Shaping an antibody interface against an actinomycete phosphatase

This site on a low molecular weight phosphatase family protein from Actinomycetes poses a problem of mixed chemistry. Its loops and short helical stretches place acidic and basic side chains among small nonpolar ones. A binder must cover the nonpolar surface while replacing the hydrogen bonds that polar groups lose when water is excluded.

Target sequence: MARSRLPSRSRARAASGPRCRAGTRSCSAPRKHPSPTTEGCPTDPTRAFRGAPALRSSVTTDRPTVLFVCVSNGGKSQMAEALLRAHVGDAAAIHSAGTAPKGKINAESAASVARAGASMEAATSKAINRDLLRTADRVIVLGRDAQVEPVEGMKATIERWDTDEPSVRGIEGDERMDLIRDDIRNRVEALADELGLGRRP

Starting antibody Fv: VH: EVQLVESGGGLVQPGGSLRLSCAASGFTIRGYAIHWVRQAPGKGLEWLGEIYPYDGDTDYADSVKGRFTISADTSKNTAYLQMNSLRAEDTAVYYCARPKGDDDASPLAYWGQGTLVTVSS VL: DIQMTQSPSSLSASVGDRVTITCRASQDIVNVLAWYQQKPGKAPKLLIYSASFLQSGVPSRFSGSGSGTDFTLTISSLQPEDFATYYCQQTYGITYTFGQGTKVEIK

In silico complex, binder last:
């Protein structure tokens, strides 16, 4: 049987309820997001009229694929996924994973991204998919702890974001997590610009 | 400066109960998992469980599940280990510990000094 | 539970010796492994995290290596203050098990 995977490290809502993992917020306010399983298959040709660009073969997978990784996939990598998705929508295929997923979402991280208008309500803690690791255009590890083993035929070089640690300078509570969130947000916005997804006035 | 101080250890009879405290200073426990680890005399380290005080989520080692309860009071910046149905093999030094503080699942960088629990008739 | 087996259980070595301690996991834990030093009467001290990364303030004579199931802690030139017991710990699984420890005795 799948045991309830309770041992998330930094989120401690006891499975004091019935053997369910990770408490959930009400999911009624935000609508469900588009499924990321549509990688390579969005097919709404509403703009393909006359004067279409000369680009002819890139019809199913033009959008870049970004994979964010941390240890548990309960905090920073989920924040990065949510913040990039809030910034660029479906212009990128955005995923996250953990090197040791604990099956829980960090409630403090979820609250912080919500304060910034992003959502982790549909987030799940999950292991790295090897095919995704091989095919992603960007693979980004957040923090200093997670180490990703490359797979044969990887397209991307594994990058690392050594994100802010406000507690080292005595900042705690919601401000601590908001500063981490803001650091990640600045980085995902810069990433979007690098990928040609952000707009310039 | 991050510090953890355990208290509440002592002598207790088999079948008895005892509550240990882990008082934290230099950080707020609300945003960090707090772990309990014990070490029986002359033996190795044994992880017992953890709590994330922000939402009260806990995990336990099988050896203590059902007998031990971890809780926290964020207003007192303190975590607790409630030990029930104590046995002689629960005799140990009990430590609380906090992760490195960068990410969840981080290793334990900060430890208290330990408090001794002796279960003996 | 993921079992962690350390080897040897104890060893004696002279100052200046190269000391190697191994830790084996009962399943693949990637690199989610830490090493701790514990001196008598003291709490454990984190030495190495993520299998090979040196914790701040730890002397460079300590190093860690390995991935998957087999891990090694090395002390390149043993010093008198390195007399201690060393533990590995995995935090990959649901429980965060320690190895049984390796006691390093000087002499």
């Amino acid at each position: 049987m799948a045991r309830s995977r309770l041992p998330s490290r930094s989120r401690a809502r006891a499975a004091s309820g019935p053997r369910c993992r990770a408490g959930t917020r009400s999911c009624s306010a935000p609508r469900k997001h588009p499924s990321p399983t549509t990688e390579g298959c969005p097919t709404d040709p509403t703009r393909a009229f006359r004067g279409a660009p000369a680009l002819r073969s890139s019809v199913t997978t033009d959008r870049p694929t970004v994979l964010f990784v941390c240890v548990s996939n309960g905090g920073k990598s989920q924040m990065a996924e949510a913040l990039l998705r809030a910034h660029v929508g479906d212009a990128a295929a955005i995923h996250s994973a953990g090197t040791a997923p604990k099956g829980k979402i960090n409630a403090e991280s979820a609250a912080s991204v919500a304060r910034a208008g992003a959502s982790m309500e549909a987030a799940t803690s999950k292991a790295i998919n090897r095919d995704l690791l091989r095919t992603a255009d960007r693979v980004i590890v957040l923090g200093r702890d997670a180490q990703v083993e490359p797979v044969e035929g990887m397209k991307a070089t594994i990058e690392r974001w050594d994100t802010d640690e406000p507690s080292v300078r005595g900042i705690e509570g919601d401000e601590r997590m908001d500063l981490i969130r803001d650091d990640i947000r600045n980085r995902v916005e810069a990433l979007a610009d690098e990928l040609g997804l952000g707009r310039r006035p | 400066e991050v510090q953890l101080v355990e208290s509440g250890g002592g002598l207790v009879q088999p079948g008895g109960s005892l509550r240990l405290s882990c008082a934290a200073s230099g950080f707020t426990i609300r945003g960090y998992a707090i772990h309990w680890v014990r070490q029986a005399p002359g033996k190795g380290l044994e992880w017992l469980g953890e709590i994330y005080p922000y939402d009260g989520d806990t995990d336990y080692a099988d050896s203590v599940k059902g007998r031990f309860t971890i809780s926290a009071d964020t207003s007192k910046n303190t975590a607790y280990l409630q030990m029930n149905s104590l046995r002689a093999e629960d005799t140990a030094v009990y430590y609380c510990a906090r992760p490195k503080g960068d990410d969840d699942a981080s290793p334990l960088a900060y430890w208290g000094q330990g408090t001794l629990v002796t279960v003996s008739s | 539970d993921i079992q962690m087996t350390q080897s040897p259980s104890s060893l004696s070595a002279s100052v200046g010796d190269r000391v190697t301690i191994t830790c084996r996991a009962s399943q693949d834990i990637v690199n989610v492994l830490a090493w701790y030093q514990q001196k008598p009467g003291k709490a454990p001290k984190l030495l190495i995290y993520s299998a090979s990364f040196l914790q701040s303030g730890v002397p460079s004579r300590f190093s860690g290596s390995g991935s998957g199931t087999d891990f090694t802690l090395t002390i390149s030139s043993l010093q008198p203050e390195d007399f201690a017991t060393y533990y590995c710990q995995q935090t990959y699984g649901i429980t965060y098990t320690f190895g049984q420890g390796t006691k390093v005795e000087i002499k």

HC and LC mark residues of the antibody's heavy and light chains, and numbering is sequential along each chain. All structures and binding effects described here were computed, not measured, and may be mistaken.

In the starting model, HC Arg30 formed a salt bridge with target Asp174, while HC Asp57 and HC Asp59 paired with target Lys104. The backbone of CDR-L3 hydrogen-bonded to target Lys102. This design served as the current lead until another scored above it.

Step 1. HC Tyr52→Phe/HC Asp104→Ser was predicted to bind better than the start. In CDR-H2, Tyr52 had hydrogen-bonded to target Asn106 and Glu108, whereas Phe, lacking the hydroxyl, only grazed target Lys104. In CDR-H3, Asp104 had brushed target Val71 and Ser72, and its replacement hydrogen-bonded to Ser72. The antibody settled differently, bringing HC Asp103 into hydrogen bonds with that same serine, although LC Tyr92 lost its backbone bond to target Lys102. The new polar contacts may have outweighed the losses, but neither mutation was tested alone. Both were carried forward.

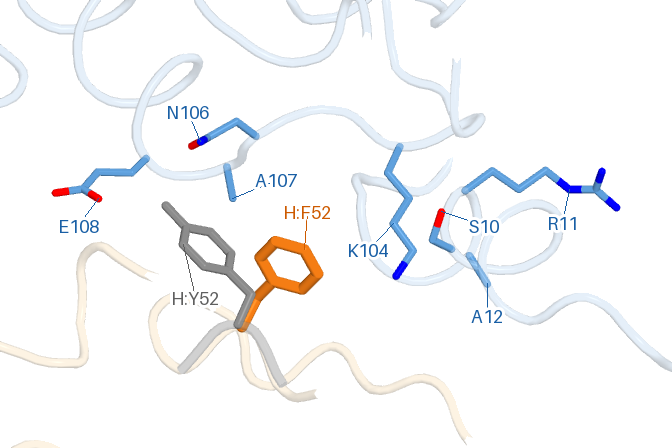
HC Tyr52→Phe near target Lys104, Asn106 and Glu108, with the old side chain in gray, the new one in orange and target residues in blue. Each close-up shows one of several predicted models, with close polar atoms joined by dashes; a bond that most other predictions lack is treated as absent in the text.

Step 2. HC Tyr54→Leu scored far below the current lead. Like the tyrosine, this CDR-H2 leucine lay against target Ala107 and Glu108, but the antibody moved and HC Asp55 lost contact with Ala107. A flat aromatic ring probably supported the loop on this helical surface better than a branched side chain could. Tyrosine was retained.

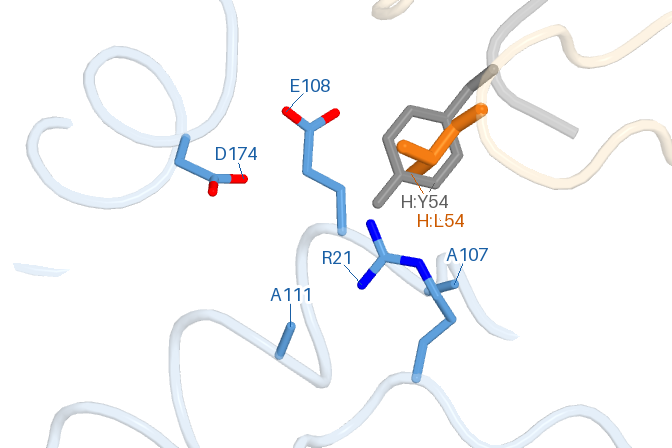
HC Tyr54→Leu beside target Ala107, Glu108 and Ala111.

Step 3. LC Tyr96→Leu, in CDR-L3, was superior by the score. The tyrosine had hydrogen-bonded to target Lys102, which leucine scarcely reached, but LC Ile94 now rested against that lysine. Lysine carries a long hydrocarbon stem beneath its charge, and the smaller residue may have let the loop close around it. This variant became the current lead.

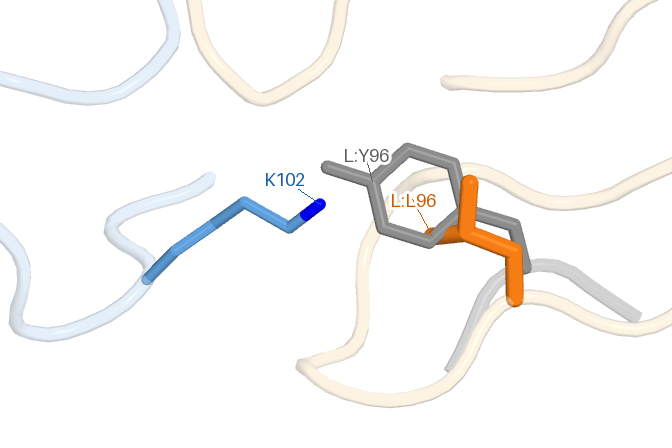
LC Tyr96→Leu beside target Lys102.

Step 4. HC Tyr54→Trp/LC Gly93→Asn was predicted to bind far worse and was dropped. Tryptophan kept contact with target Ala107 but not Glu108. LC Asn93 preserved the glycine's backbone bond to target Lys102, yet the antibody was displaced, separating LC Ile94 from Lys102 and HC Asp55 from Ala107. Either the larger ring or the loss of glycine's flexibility could have been responsible.

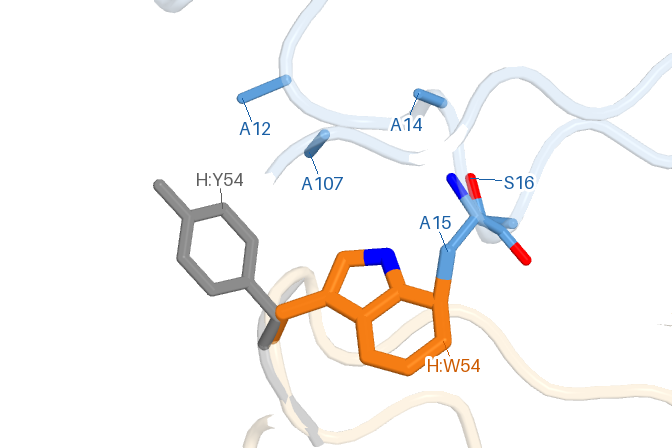
HC Tyr54→Trp near target Ala107 and Ala12, with the old binder superimposed on the new pose.

Step 5. HC Thr28→Val scored level with the current lead and was not adopted. Both of these similarly shaped CDR-H1 residues touched target Glu172, which suggested that the threonine hydroxyl added little. The modelled binding orientation changed, however, making the comparison less direct.

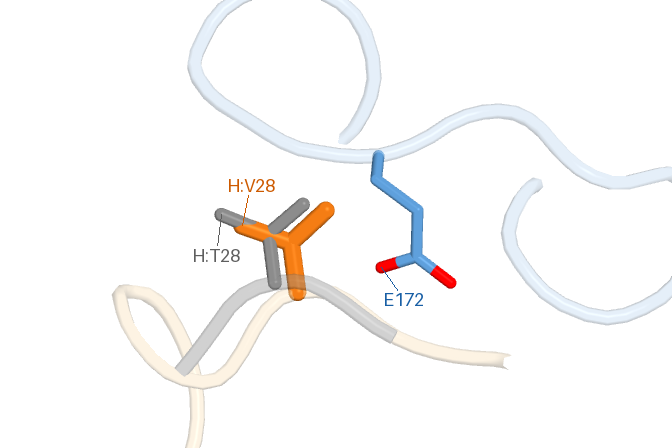
HC Thr28→Val beside target Glu172.

Step 6. HC Tyr54→Val/HC Ser104→Trp was far inferior by the score. Valine left target Ala107 and hardly reached Glu108. HC Ser104 had hydrogen-bonded to target Ser72 and, through its backbone, to target Lys102; tryptophan instead lay against target Lys104 and Ile105 in a different binding arrangement. Lost coverage at one position and excess bulk at the other were both plausible causes. Neither mutation was kept.

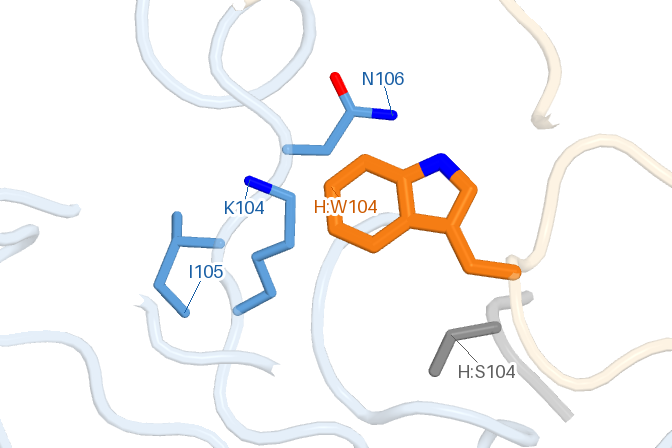
HC Ser104→Trp near target Lys104, Ile105 and Asn106, with the old binder overlaid on the new pose.

Step 7. HC Phe52→Pro was expected to hurt binding greatly and was rejected. In the current lead, the phenylalanine rested on target Asn106, while proline made no lasting contact. As the antibody moved, HC Tyr54 and HC Asp55 left target Ala107, and HC Asp57 lost its salt bridge to target Lys104. New contacts, including a hydrogen bond from HC Thr28 to target Glu172, did not compensate. Removing the ring and constraining the backbone probably disturbed CDR-H2 as a whole.

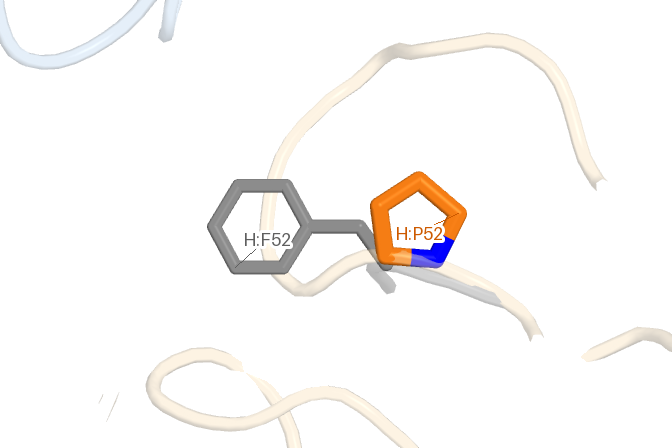
HC Phe52→Pro, with the old binder overlaid on the new pose and no target residue near enough to draw.

Step 8. HC Ser104→Pro/LC Gly93→Ser scored below the current lead and was set aside. Both positions retained their backbone bonds to target Lys102. Proline touched target Ser72 but could not reproduce the serine's hydrogen bond, and HC Asp103 lost its close fit against Ser72 as the antibody repositioned. This pair alone could not show which mutation was at fault.

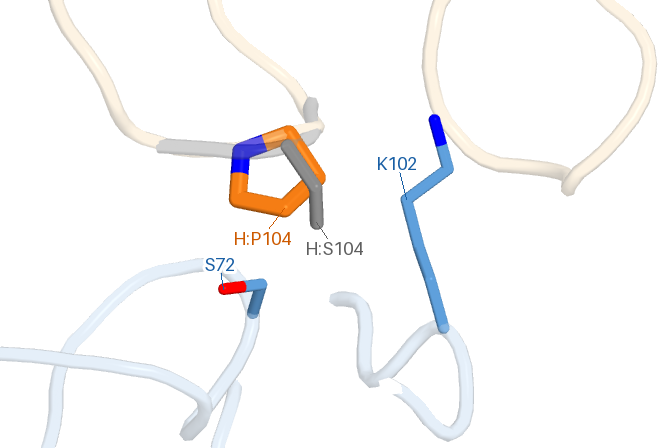
HC Ser104→Pro between target Ser72 and Lys102.

Step 9. HC Ser104→Pro/LC Gln55→Glu was predicted to bind about as well as the current lead, which was retained. Proline again gave up the hydrogen bond to target Ser72, but nestled against Ser72 and Lys102 and kept the backbone bond to the latter. LC position 55, in CDR-L2, made no persistent contact in either form. Proline therefore seemed tolerable, pointing to LC Gly93→Ser as the likelier liability in step 8, unless the glutamate masked a cost here.

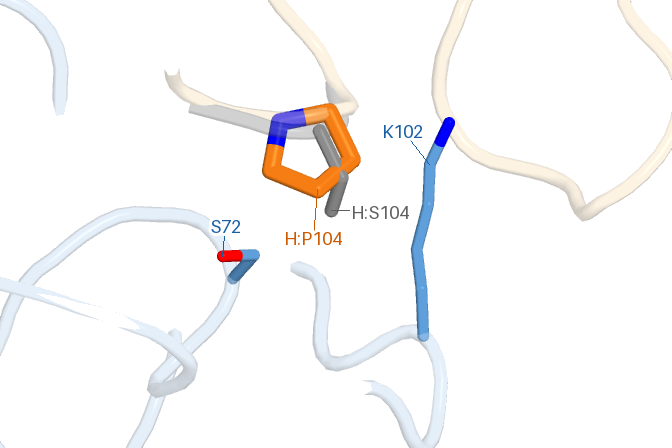
HC Ser104→Pro with target Ser72 and Lys102.

Step 10. HC Pro99→Ala/HC Ser106→Asp was expected to help binding. Neither CDR-H3 position engaged the target consistently, before or after. Elsewhere, HC Tyr32 gained a hydrogen bond to target Glu172, and LC Asn31 gained one to the backbone of target Asp145, while HC Phe52 left target Asn106 and LC Phe53 left target Gln147. The benefit was presumably indirect, perhaps through the shape of CDR-H3, and could not be assigned to either mutation. Both entered the current lead.

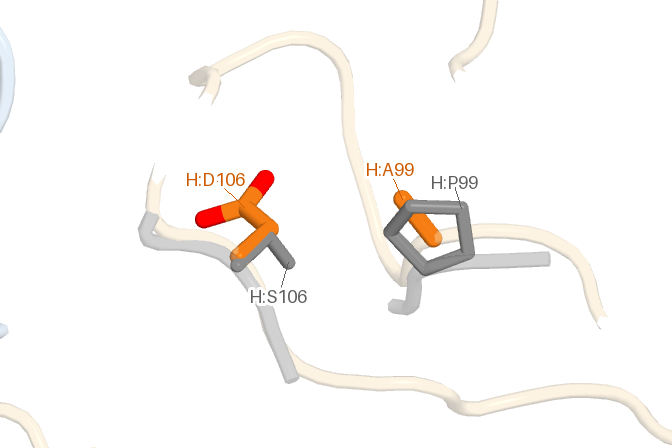
HC Pro99→Ala/HC Ser106→Asp, with no target residue close enough to be shown.

Step 11. HC Asp57→Ser/HC Asp102→Ser left the score essentially unchanged and was not carried forward. HC Ser57 gave up the salt bridge to target Lys104. HC Ser102, in CDR-H3, exchanged a salt bridge with target Arg176 for a hydrogen bond and kept its backbone bond to target Asn106, which HC Phe52 touched again. These charge pairs may have contributed little net energy, as is common when water competes for them.

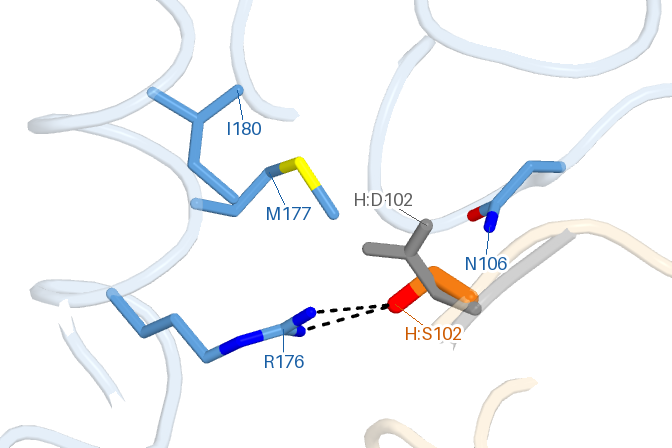
HC Asp102→Ser among target Asn106, Arg176, Met177 and Ile180.

Step 12. HC Tyr54→Arg/LC Thr91→Glu was predicted to bind worse and was discarded. Although arginine might have paired with target Glu108, it left both that residue and Ala107 for target Asn106. The antibody shifted, and HC Asp55 again lost Ala107. LC Glu91, in CDR-L3, kept the threonine's backbone bond to target Lys102 but formed no salt bridge. The pattern resembled the other Tyr54 replacements, though the glutamate may have shared the blame.

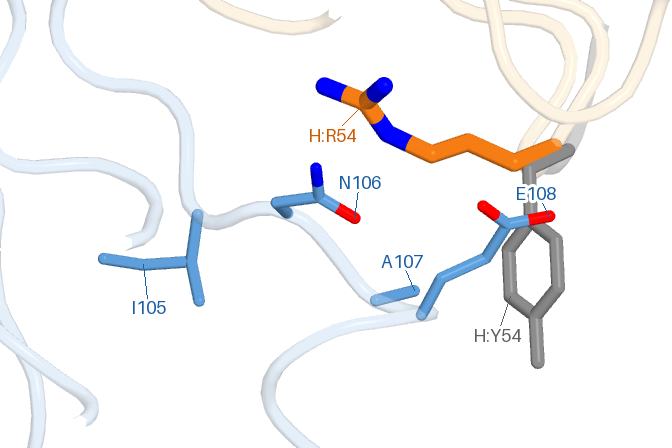
HC Tyr54→Arg near target Asn106, Ala107 and Glu108, with the old binder superimposed on the new pose.

Step 13. HC Gly26→Tyr/HC Asp102→Ile scored on a par with the current lead, which stood. In CDR-H1, glycine had skimmed target Glu172, and tyrosine found no regular partner. Isoleucine traded the salt bridge with target Arg176 for contact with target Lys76 and Met177, preserving the backbone bond to target Asn106. The backbone of HC Gly31 now bonded to Arg176, so the new contacts may have balanced the lost charge pair.

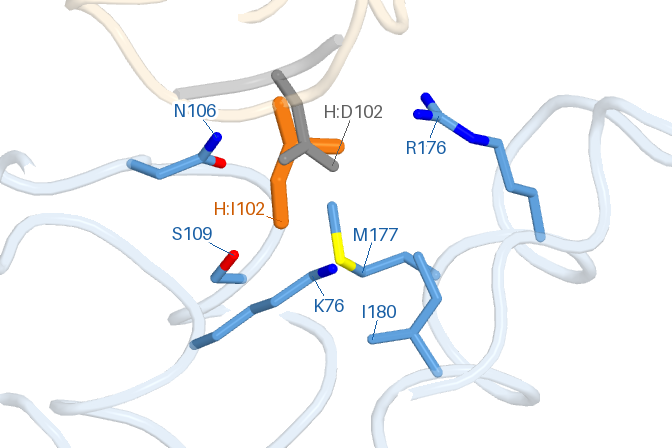
HC Asp102→Ile among target Lys76, Asn106, Arg176 and Met177.

Step 14. LC Tyr92→Ile was expected neither to help nor to hurt, and was not kept. Both CDR-L3 side chains covered target Ala100, suggesting that this methyl group needed only a nonpolar partner. HC Phe52 regained target Asn106, while HC Tyr32 fitted less closely against target Glu172 and HC Asp106 approached the like charge of target Asp145.

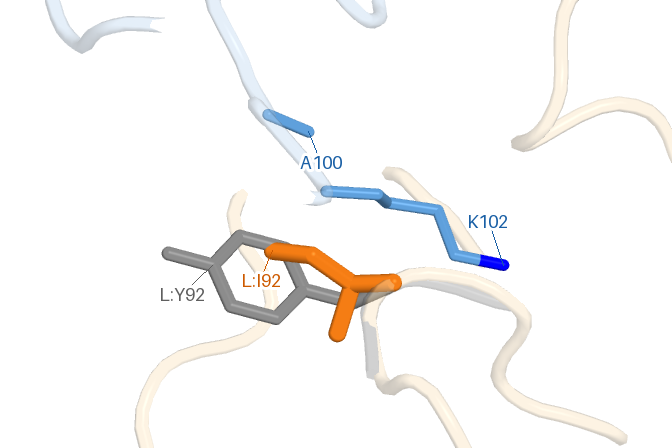
LC Tyr92→Ile near target Ala100 and Lys102, with the old binder overlaid on the new pose.

The best design was that of step 10, carrying HC Tyr52→Phe/HC Pro99→Ala/HC Asp104→Ser/HC Ser106→Asp/LC Tyr96→Leu. It was predicted to bind far better than the start, and its interface was modelled with confidence.

Final sequence: VH: EVQLVESGGGLVQPGGSLRLSCAASGFTIRGYAIHWVRQAPGKGLEWLGEIFPYDGDTDYADSVKGRFTISADTSKNTAYLQMNSLRAEDTAVYYCARAKGDDSADPLAYWGQGTLVTVSS VL: DIQMTQSPSSLSASVGDRVTITCRASQDIVNVLAWYQQKPGKAPKLLIYSASFLQSGVPSRFSGSGSGTDFTLTISSLQPEDFATYYCQQTYGITLTFGQGTKVEIK

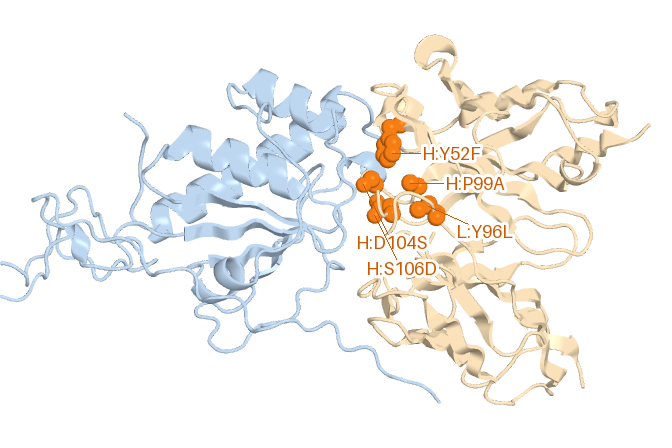
The final complex, with the target in pale blue, the binder in pale orange and the side chains that differ from the start as orange spheres.

For this target, the predictions favored tyrosine at HC 54 over target Ala107 and Glu108, supported by an aromatic residue at HC 52. They favored a compact residue at HC 104, with HC Asp103 hydrogen-bonded to target Ser72. Target Lys102 was best served by backbone bonds from CDR-H3 and CDR-L3, with glycine at LC 93, isoleucine at LC 94 and leucine at LC 96. HC Ala99 and HC Asp106 were favored as a pair, alongside hydrogen bonds from HC Tyr32 to target Glu172 and from LC Asn31 and LC Ser50 to target Asp145.

Side-chain identity appeared less important at HC 28, HC 57, HC 102 and LC 92. The changes to avoid were proline at HC 52, replacement of HC Tyr54 and, on the weaker evidence of paired mutations, tryptophan at HC 104 or a side chain at LC 93.